The target was a bacterial PilZ domain-containing protein, and the binder was a nanobody. The site lay across adjacent strands, nearby loops and a helix, and mixed hydrophobic side chains with several glutamates.

Target sequence: MTKSRVLKRHHLIYYLEVFDLETNGLLGHLVDITTRGIKLVSKERLPLNKTFILKLMLPEGYFQEKEIHFEGKSLWSSNDINPDFFDTGFEVTSLSLEERKILRKLIEQIGFND

Starting nanobody: QVQLQESGGGLVQAGGSLRLSCAASGSTSSFNTMGWYRQAPGKEREFVATIFPGGAAYYADSVKGRFTISRDNAKNTVYLQMNSLKPEDTAVYYCAVLSSAGGFSESRVDYWGQGTQVTVSS

This is the structural model for those sequences.
């Protein structure tokens, strides 16, 4: 069994929890960050075409902030590779300056270019 | 470097309405997260409402359904429509520019306005 520093970092990011700030309910886990938004994986199908205030829990040791709040609109859903789960894509377009800085740093930490 | 100017406070009877305005000016672009806080005499300042750059709003439980936050980005102005006012809404209301991370505690506020008094009589 081979484990590496790259797997450990990606493993942490794949477990990042994302909550609905309004209800404080877990929406899912961060799976991907793209130029158009984010993708979550969840056990339940999420409502579509709904603007959420997302609470993304940030990884320990990399940020002073424990969490970040930002707007995201659910656009699409599909079954995950694991049929017990759903993928949901969110559009993220209305970021404050500070939100943008933190998300850029997170993208750098998880290495989407590798 | 950001200045916030509140207006619209005053005296109103219980059940009445007021509309607060907050004009923002300064060196920063207009699309920050903004909010309202309030402080009653002898109490700590508390969160009331926030509005994100895209217009999503979040409210304290004590004001949900009665207060509505909105923004006009062209005028760099945030509004708080306060309906069905109660004596316990009596406070100085402060406009705020929030840093995006870490919640709504007042420690996350980058800039405060001077405050406007709202008094609700029974």
């Amino acid at each position: 069994m081979t484990k590496s520093r790259v797997l450990k970092r990606h493993h942490l990011i794949y477990y990042l929890e994302v909550f609905d700030l309004e209800t404080n309910g877990l929406l899912g886990h961060l799976v991907d960050i793209t130029t158009r938004g984010i993708k979550l994986v969840s056990k339940e199908r999420l409502p579509l075409n709904k603007t959420f205030i997302l609470k993304l829990m940030l990884p320990e040791g990399y940020f002073q902030e424990k969490e970040i709040h930002f707007e995201g609109k659910s656009l699409w859903s599909s079954n995950d590779i694991n049929p017990d789960f759903f993928d949901t894509g969110f559009e993220v377009t209305s970021l404050s300056l500070e939100e943008r800085k933190i998300l850029r740093k997170l993208i750098e930490q998880i290495g989407f270019n590798d | 470097q950001v200045q916030l100017q509140e207006s619209g406070g005053g005296l109103v009877q219980a059940g009445g309405s007021l509309r607060l305005s907050c004009a923002a000016s300064g060196s920063t672009s207009s699309f920050n997260t903004m909010g309202w806080y309030r402080q009653a005499p002898g109490k700590e300042r508390e969160f009331v409402a926030t509005i994100f750059p895209g217009g999503a709003a979040y409210y304290a439980d004590s004001v949900k359904g009665r207060f509505t936050i909105s923004r006009d980005n062209a005028k760099n102005t945030v509004y708080l429509q306060m309906n069905s006012l109660k004596p316990e809404d009596t406070a100085v209301y402060y406009c705020a520019v929030l840093s995006s991370a870490g919640g709504f505690s007042e420690s996350r506020v980058d800039y405060w306005g001077q405050g406007t008094q709202v008094t609700v009589s029974s």

All structures and binding effects described here were computed, and none was measured. Residues were numbered sequentially along each chain rather than by an antibody scheme, and all mutations were in the binder.

At the start, the binder's CDR2 lay against target Ile53, His69 and Glu71, hydrogen-bonding to the glutamate through its backbone, while CDR3 reached target Leu21, Glu65, Glu67 and Glu99. This design served as the first lead.

Round 1 put asparagine in place of Tyr58 (CDR2) and arginine in place of Ser100 (CDR3). Predicted affinity fell sharply, and no reliable pose emerged. The tyrosine had rested against target Leu21 and Glu22, and the serine had hydrogen-bonded to the backbone of target Glu99. Losing the ring or crowding the serine's position could each have been responsible.

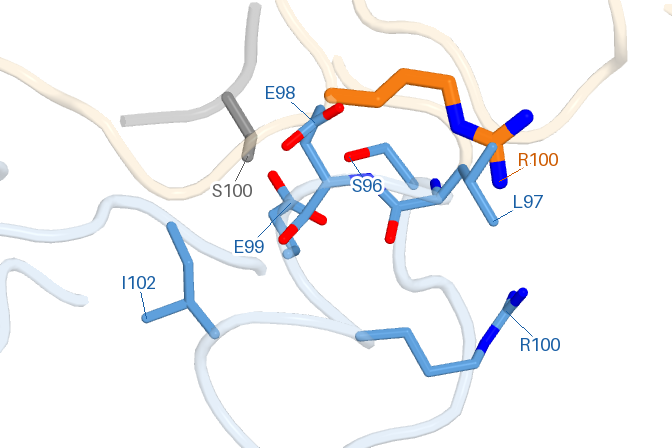
Arginine in place of Ser100, overlaid on the earlier pose near target Glu98 and Glu99, with the old side chain gray, the new one orange and target residues blue. Throughout, dashed lines are the polar contacts of just the one model drawn; a bond that most other predictions lack is treated as absent in the text.

With glycine in place of Phe31 (CDR1) and leucine in place of Ala56 (CDR2), round 2 was predicted to bind more weakly. Position 31 still only grazed target Ser96, and the leucine kept the alanine's contacts while adding target Thr51. The contacts did not explain the decline.

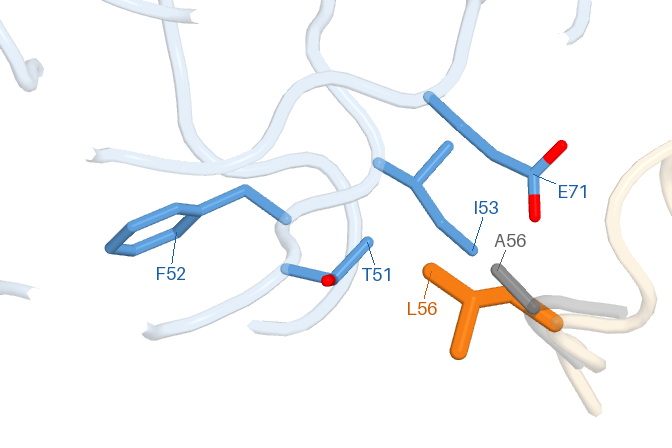
Leucine in place of Ala56, beside target Thr51, Ile53 and Glu71.

Round 3 placed arginine in place of Pro53 (CDR2) and phenylalanine in place of Gly102 (CDR3). Predicted affinity was much higher, and this became the current lead. The arginine extended the proline's contact with target Ser94 to Ser96. The phenylalanine traded a backbone hydrogen bond to target Glu67 for packing against target Glu65, Glu98 and Ile102, while binder Ala101 gained contact with target Ile68 and a backbone pairing with target His69. Burial of the ring and a positive charge near an acidic surface may both have helped.

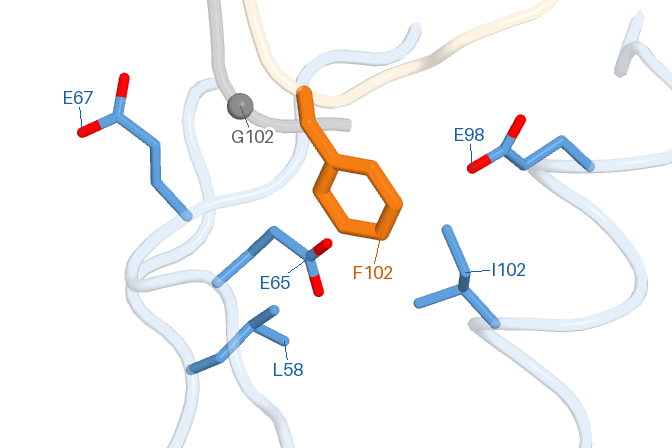
Phenylalanine in place of Gly102, among target Glu65, Glu67, Glu98 and Ile102.

In round 4, leucine in place of Phe31 and phenylalanine in place of Arg53 made the design far less likely to bind, by the model. It could not be placed with confidence. Binder Phe31 had made little contact, so the likelier cause was a hydrophobic ring facing polar target Ser94 and Ser96.

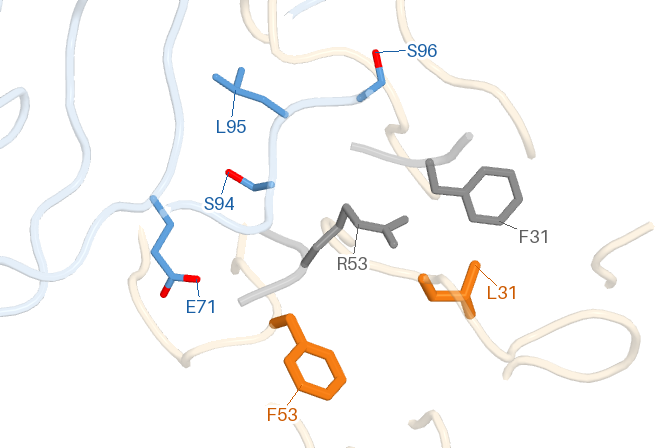
Phenylalanine in place of Arg53 and leucine in place of Phe31, near target Ser94 and Ser96.

Histidine in place of Ser99 and valine in place of Phe104, both in CDR3, were predicted to weaken binding greatly in round 5. The pose was uncertain. The serine had only brushed the target, whereas the phenylalanine had covered target Leu21, which a shorter valine might not reach.

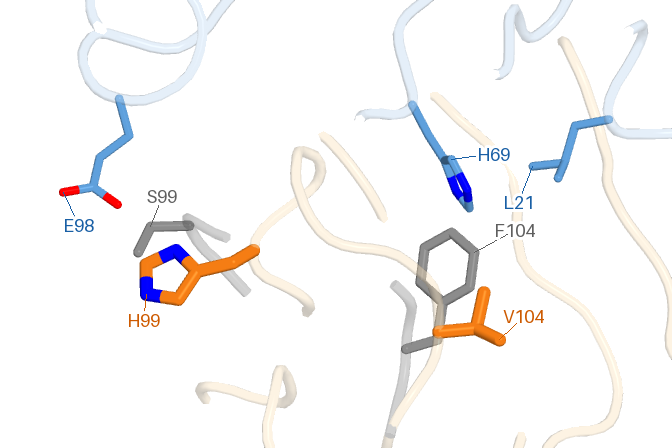
Valine in place of Phe104 and histidine in place of Ser99, near target Leu21, His69 and Glu98.

Round 6 combined leucine in place of Ala56 with asparagine in place of Ala101, and predicted affinity was lower. The leucine lost the backbone hydrogen bond to target Glu71. The asparagine kept the pairing with target His69 and added a backbone hydrogen bond to target Glu99, but left target Ile68, perhaps because an amide suited that hydrophobic neighbor poorly.

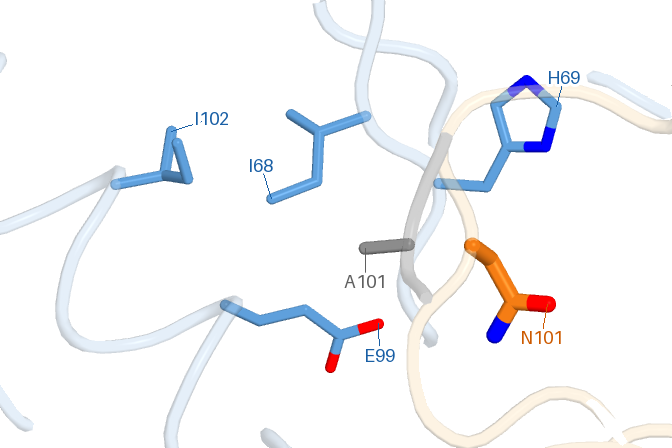
Asparagine in place of Ala101, near target Ile68, His69 and Glu99.

For round 7, valine in place of Thr33 (CDR1) accompanied proline in place of Arg53. Predicted affinity dropped steeply. Neither residue at position 33 engaged the target steadily, and the restored proline touched target Ser94 but not Ser96. This suggested that arginine had contributed in round 3, although an indirect effect of the valine remained possible.

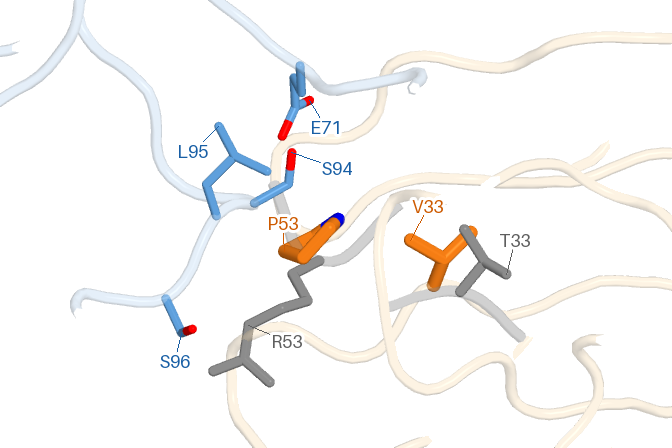
Proline in place of Arg53 and valine in place of Thr33, near target Ser94 and Ser96.

The round 8 variant, with proline in place of Asn32 (CDR1) and isoleucine in place of Arg53, was predicted to bind more weakly. Both positions lost contact with target Ser96, and the isoleucine merely skimmed target Glu71 and Ser94. Nonpolar side chains appeared poorly matched to this serine-bearing loop.

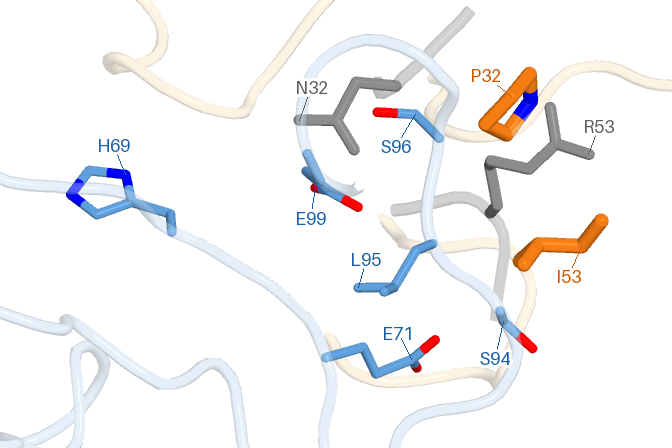
Isoleucine in place of Arg53 and proline in place of Asn32, near target Glu71, Ser94 and Ser96.

Round 9 tested threonine in place of Asn32 and aspartate in place of Arg53. Predicted affinity was far lower, with no dependable pose. Both original residues had touched target Ser96. Polarity alone seemed insufficient, and the aspartate may have been repelled by nearby target glutamates.

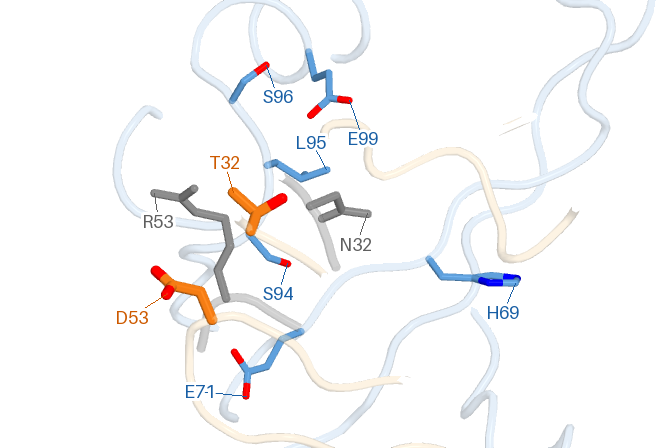
Threonine in place of Asn32 and aspartate in place of Arg53, near target Glu71, Ser96 and Glu99.

Isoleucine in place of Phe31 and arginine in place of Asn32 left the round 10 design much less likely to bind, by the model. The isoleucine made no lasting contact, and the new arginine only grazed target Ser94 to Ser96. Binder Phe52 lost target His69 and binder Arg53 lost target Ser96, suggesting that the changes had disturbed CDR2.

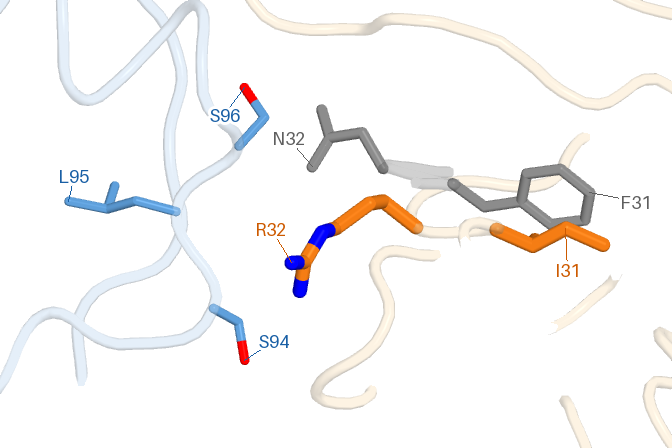
Arginine in place of Asn32 and isoleucine in place of Phe31, near target Ser94 to Ser96, with the old binder overlaid on the new pose.

In round 11, serine in place of Phe52 (CDR2) and histidine in place of Phe104 were predicted to weaken binding severely. No convincing pose was found. The first ring had covered target Ile53, His69 and Glu71, and the second target Leu21, so both mutations probably gave up useful hydrophobic packing.

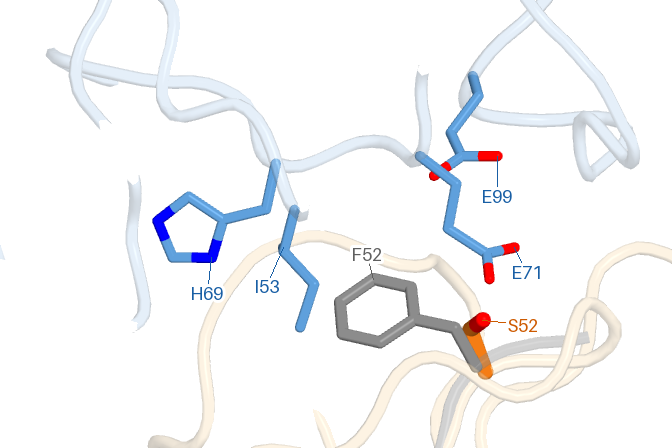
Serine in place of Phe52, overlaid on the earlier pose near target Ile53, His69 and Glu71.

Round 12 introduced proline in place of Ser100 and tyrosine in place of Gly103, both in CDR3. Predicted affinity fell heavily, and the pose was unresolved. The original residues had only lightly touched target Glu98 and His69, respectively, so the penalty may have come from altered loop shape.

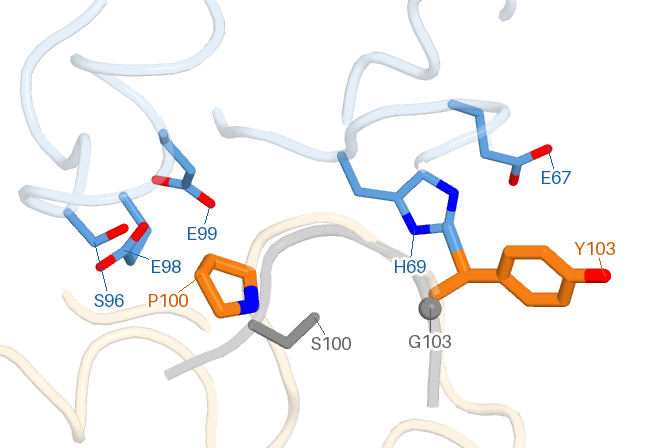
Tyrosine in place of Gly103 and proline in place of Ser100, near target His69 and Glu98.

With proline in place of Ser30 (CDR1) and phenylalanine in place of Ala101, round 13 was predicted to bind more tightly and became the current lead. The proline made no steady contact. The phenylalanine retained the contact with target Ile68 and the pairing with target His69, and reached target Phe70, Leu95, Glu99, Ile102 and Leu103. Filling this largely hydrophobic pocket was the likely benefit, although it was not tested alone. Binder Asn32 also gained a hydrogen bond to the backbone of target Leu95, and the backbone of binder Gly54 gained one to target Ser94.

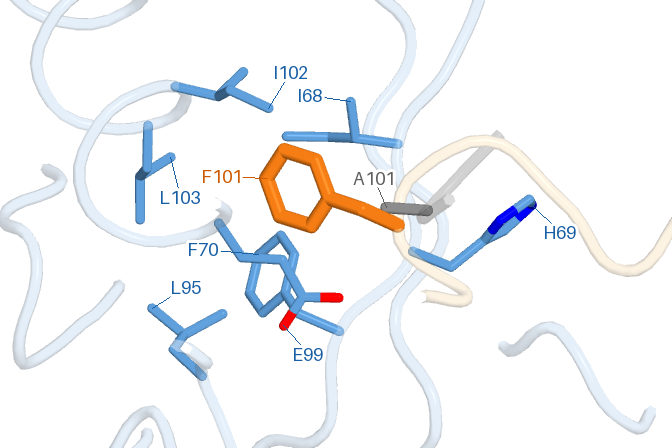
Phenylalanine in place of Ala101, among target Ile68, Phe70, Leu95, Ile102 and Leu103.

Round 14 carried leucine in place of Phe31 and isoleucine in place of Ser99, and predicted affinity was much lower. Neither position made substantial contact before or after. However, the new hydrogen bonds from binder Asn32 and Gly54 disappeared, pointing to an indirect shift in the loops.

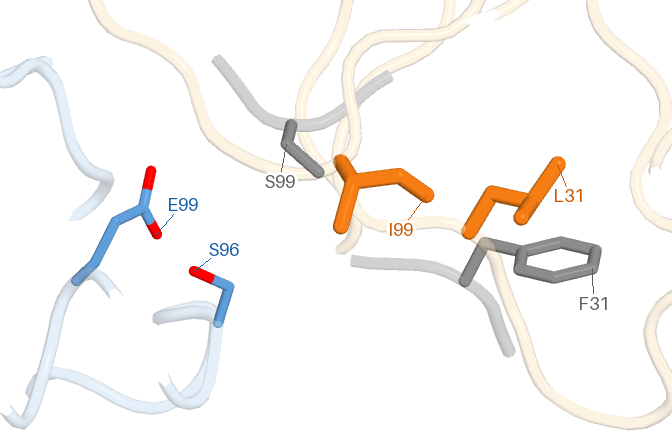
Isoleucine in place of Ser99 and leucine in place of Phe31, near target Ser96 and Glu99.

Threonine in place of Ser99 and asparagine in place of Ser100 lowered predicted affinity in round 15. Position 99 lost its faint contact with target Glu99, and position 100 its backbone hydrogen bond to target His69. The bonds from binder Asn32 and Gly54 were again lost, and gains elsewhere, including binder Arg108 against target Glu65, apparently did not compensate.

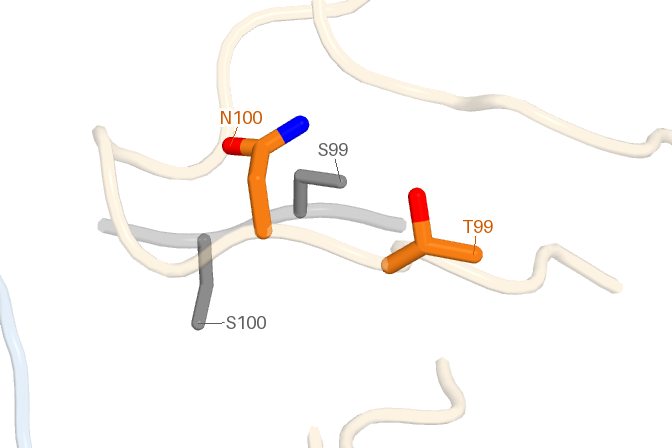
Asparagine in place of Ser100 and threonine in place of Ser99, with the old binder overlaid on the new pose and no target residue close enough to draw.

In round 16, glutamine in place of Ala56 and aspartate in place of Phe104 made binding far less likely, by the model. No trustworthy pose remained. Glutamine may have crowded the alanine's place beside target Ile53 and Glu71, while aspartate offered a charge where target Leu21 had met a ring.

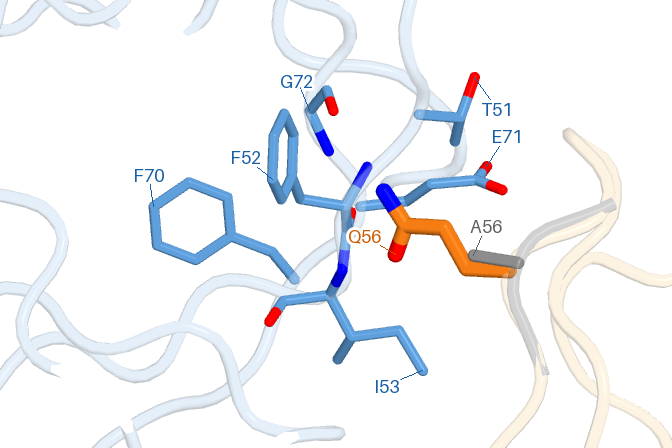
Glutamine in place of Ala56, overlaid on the earlier pose near target Ile53 and Glu71.

Round 17 paired serine in place of Asn32 with tyrosine in place of Phe52. The variant was predicted to bind much more weakly. The serine hydrogen-bonded to target Glu99 instead of the backbone of target Leu95. The tyrosine kept target Ile53 and Glu71 but exchanged Phe70 and Ser94 for His69. Even these conservative changes appeared to unsettle the fit.

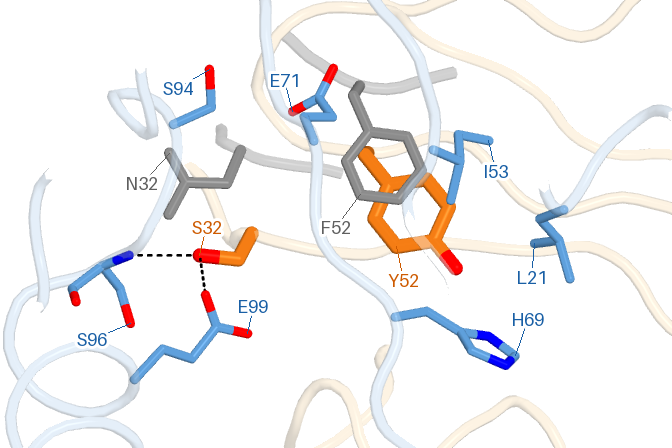
Tyrosine in place of Phe52 and serine in place of Asn32, near target Ile53, His69, Glu71 and Glu99.

With arginine in place of Asn32 and valine in place of Ala56, predicted affinity fell in round 18. The arginine lost steady contact with target Ser94 to Ser96. The valine reached target Glu22, but binder positions 55 and 56 both lost their backbone hydrogen bonds to target Glu71, possibly because the branched side chain displaced the turn.

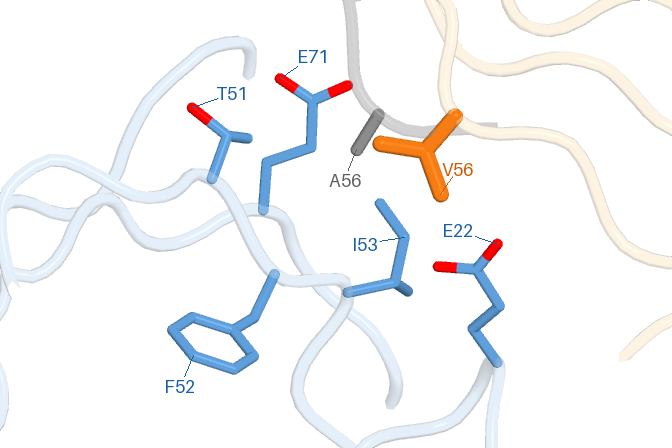
Valine in place of Ala56, near target Glu22, Ile53 and Glu71.

The best design overall came from round 13 and carried Pro30, Arg53, Phe101 and Phe102. Its predicted affinity was far higher than that of the start, and its modelled interface was moderately confident.

Final nanobody: QVQLQESGGGLVQAGGSLRLSCAASGSTSPFNTMGWYRQAPGKEREFVATIFRGGAAYYADSVKGRFTISRDNAKNTVYLQMNSLKPEDTAVYYCAVLSSFFGFSESRVDYWGQGTQVTVSS

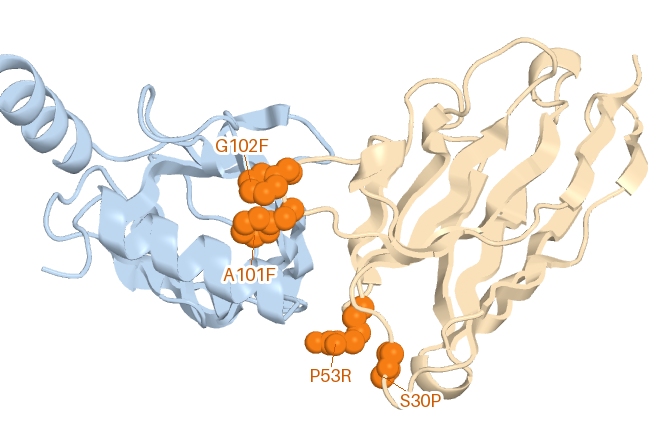
The final complex, with the target pale blue, the binder pale orange and the side chains that differ from the start shown as orange spheres.

Because mutations came in pairs, preferences at single positions remained inferences. The predictions favored large hydrophobic side chains in CDR3: Phe101 in the pocket lined by target Ile68, Phe70, Leu95, Ile102 and Leu103, Phe102 against target Glu65, Ile68 and Ile102, and Phe104 on target Leu21. In CDR2, they favored Phe52 over target Ile53 and Phe70, Tyr58 beside target Leu21 and Glu22, and a compact Gly54–Gly55–Ala56 turn presenting its backbone to target Glu71. Along target Ser94 to Ser96, they favored asparagine at binder position 32 and arginine at 53.

The predictions disfavored designs with larger residues at binder positions 56, 99, 100 or 103, nonpolar or acidic residues at 53, or replacements for Asn32 and the interface aromatics. Variants lacking binder Phe31 also scored poorly despite its minimal contact, so positions supporting the loops appeared to deserve the same care as those touching the target.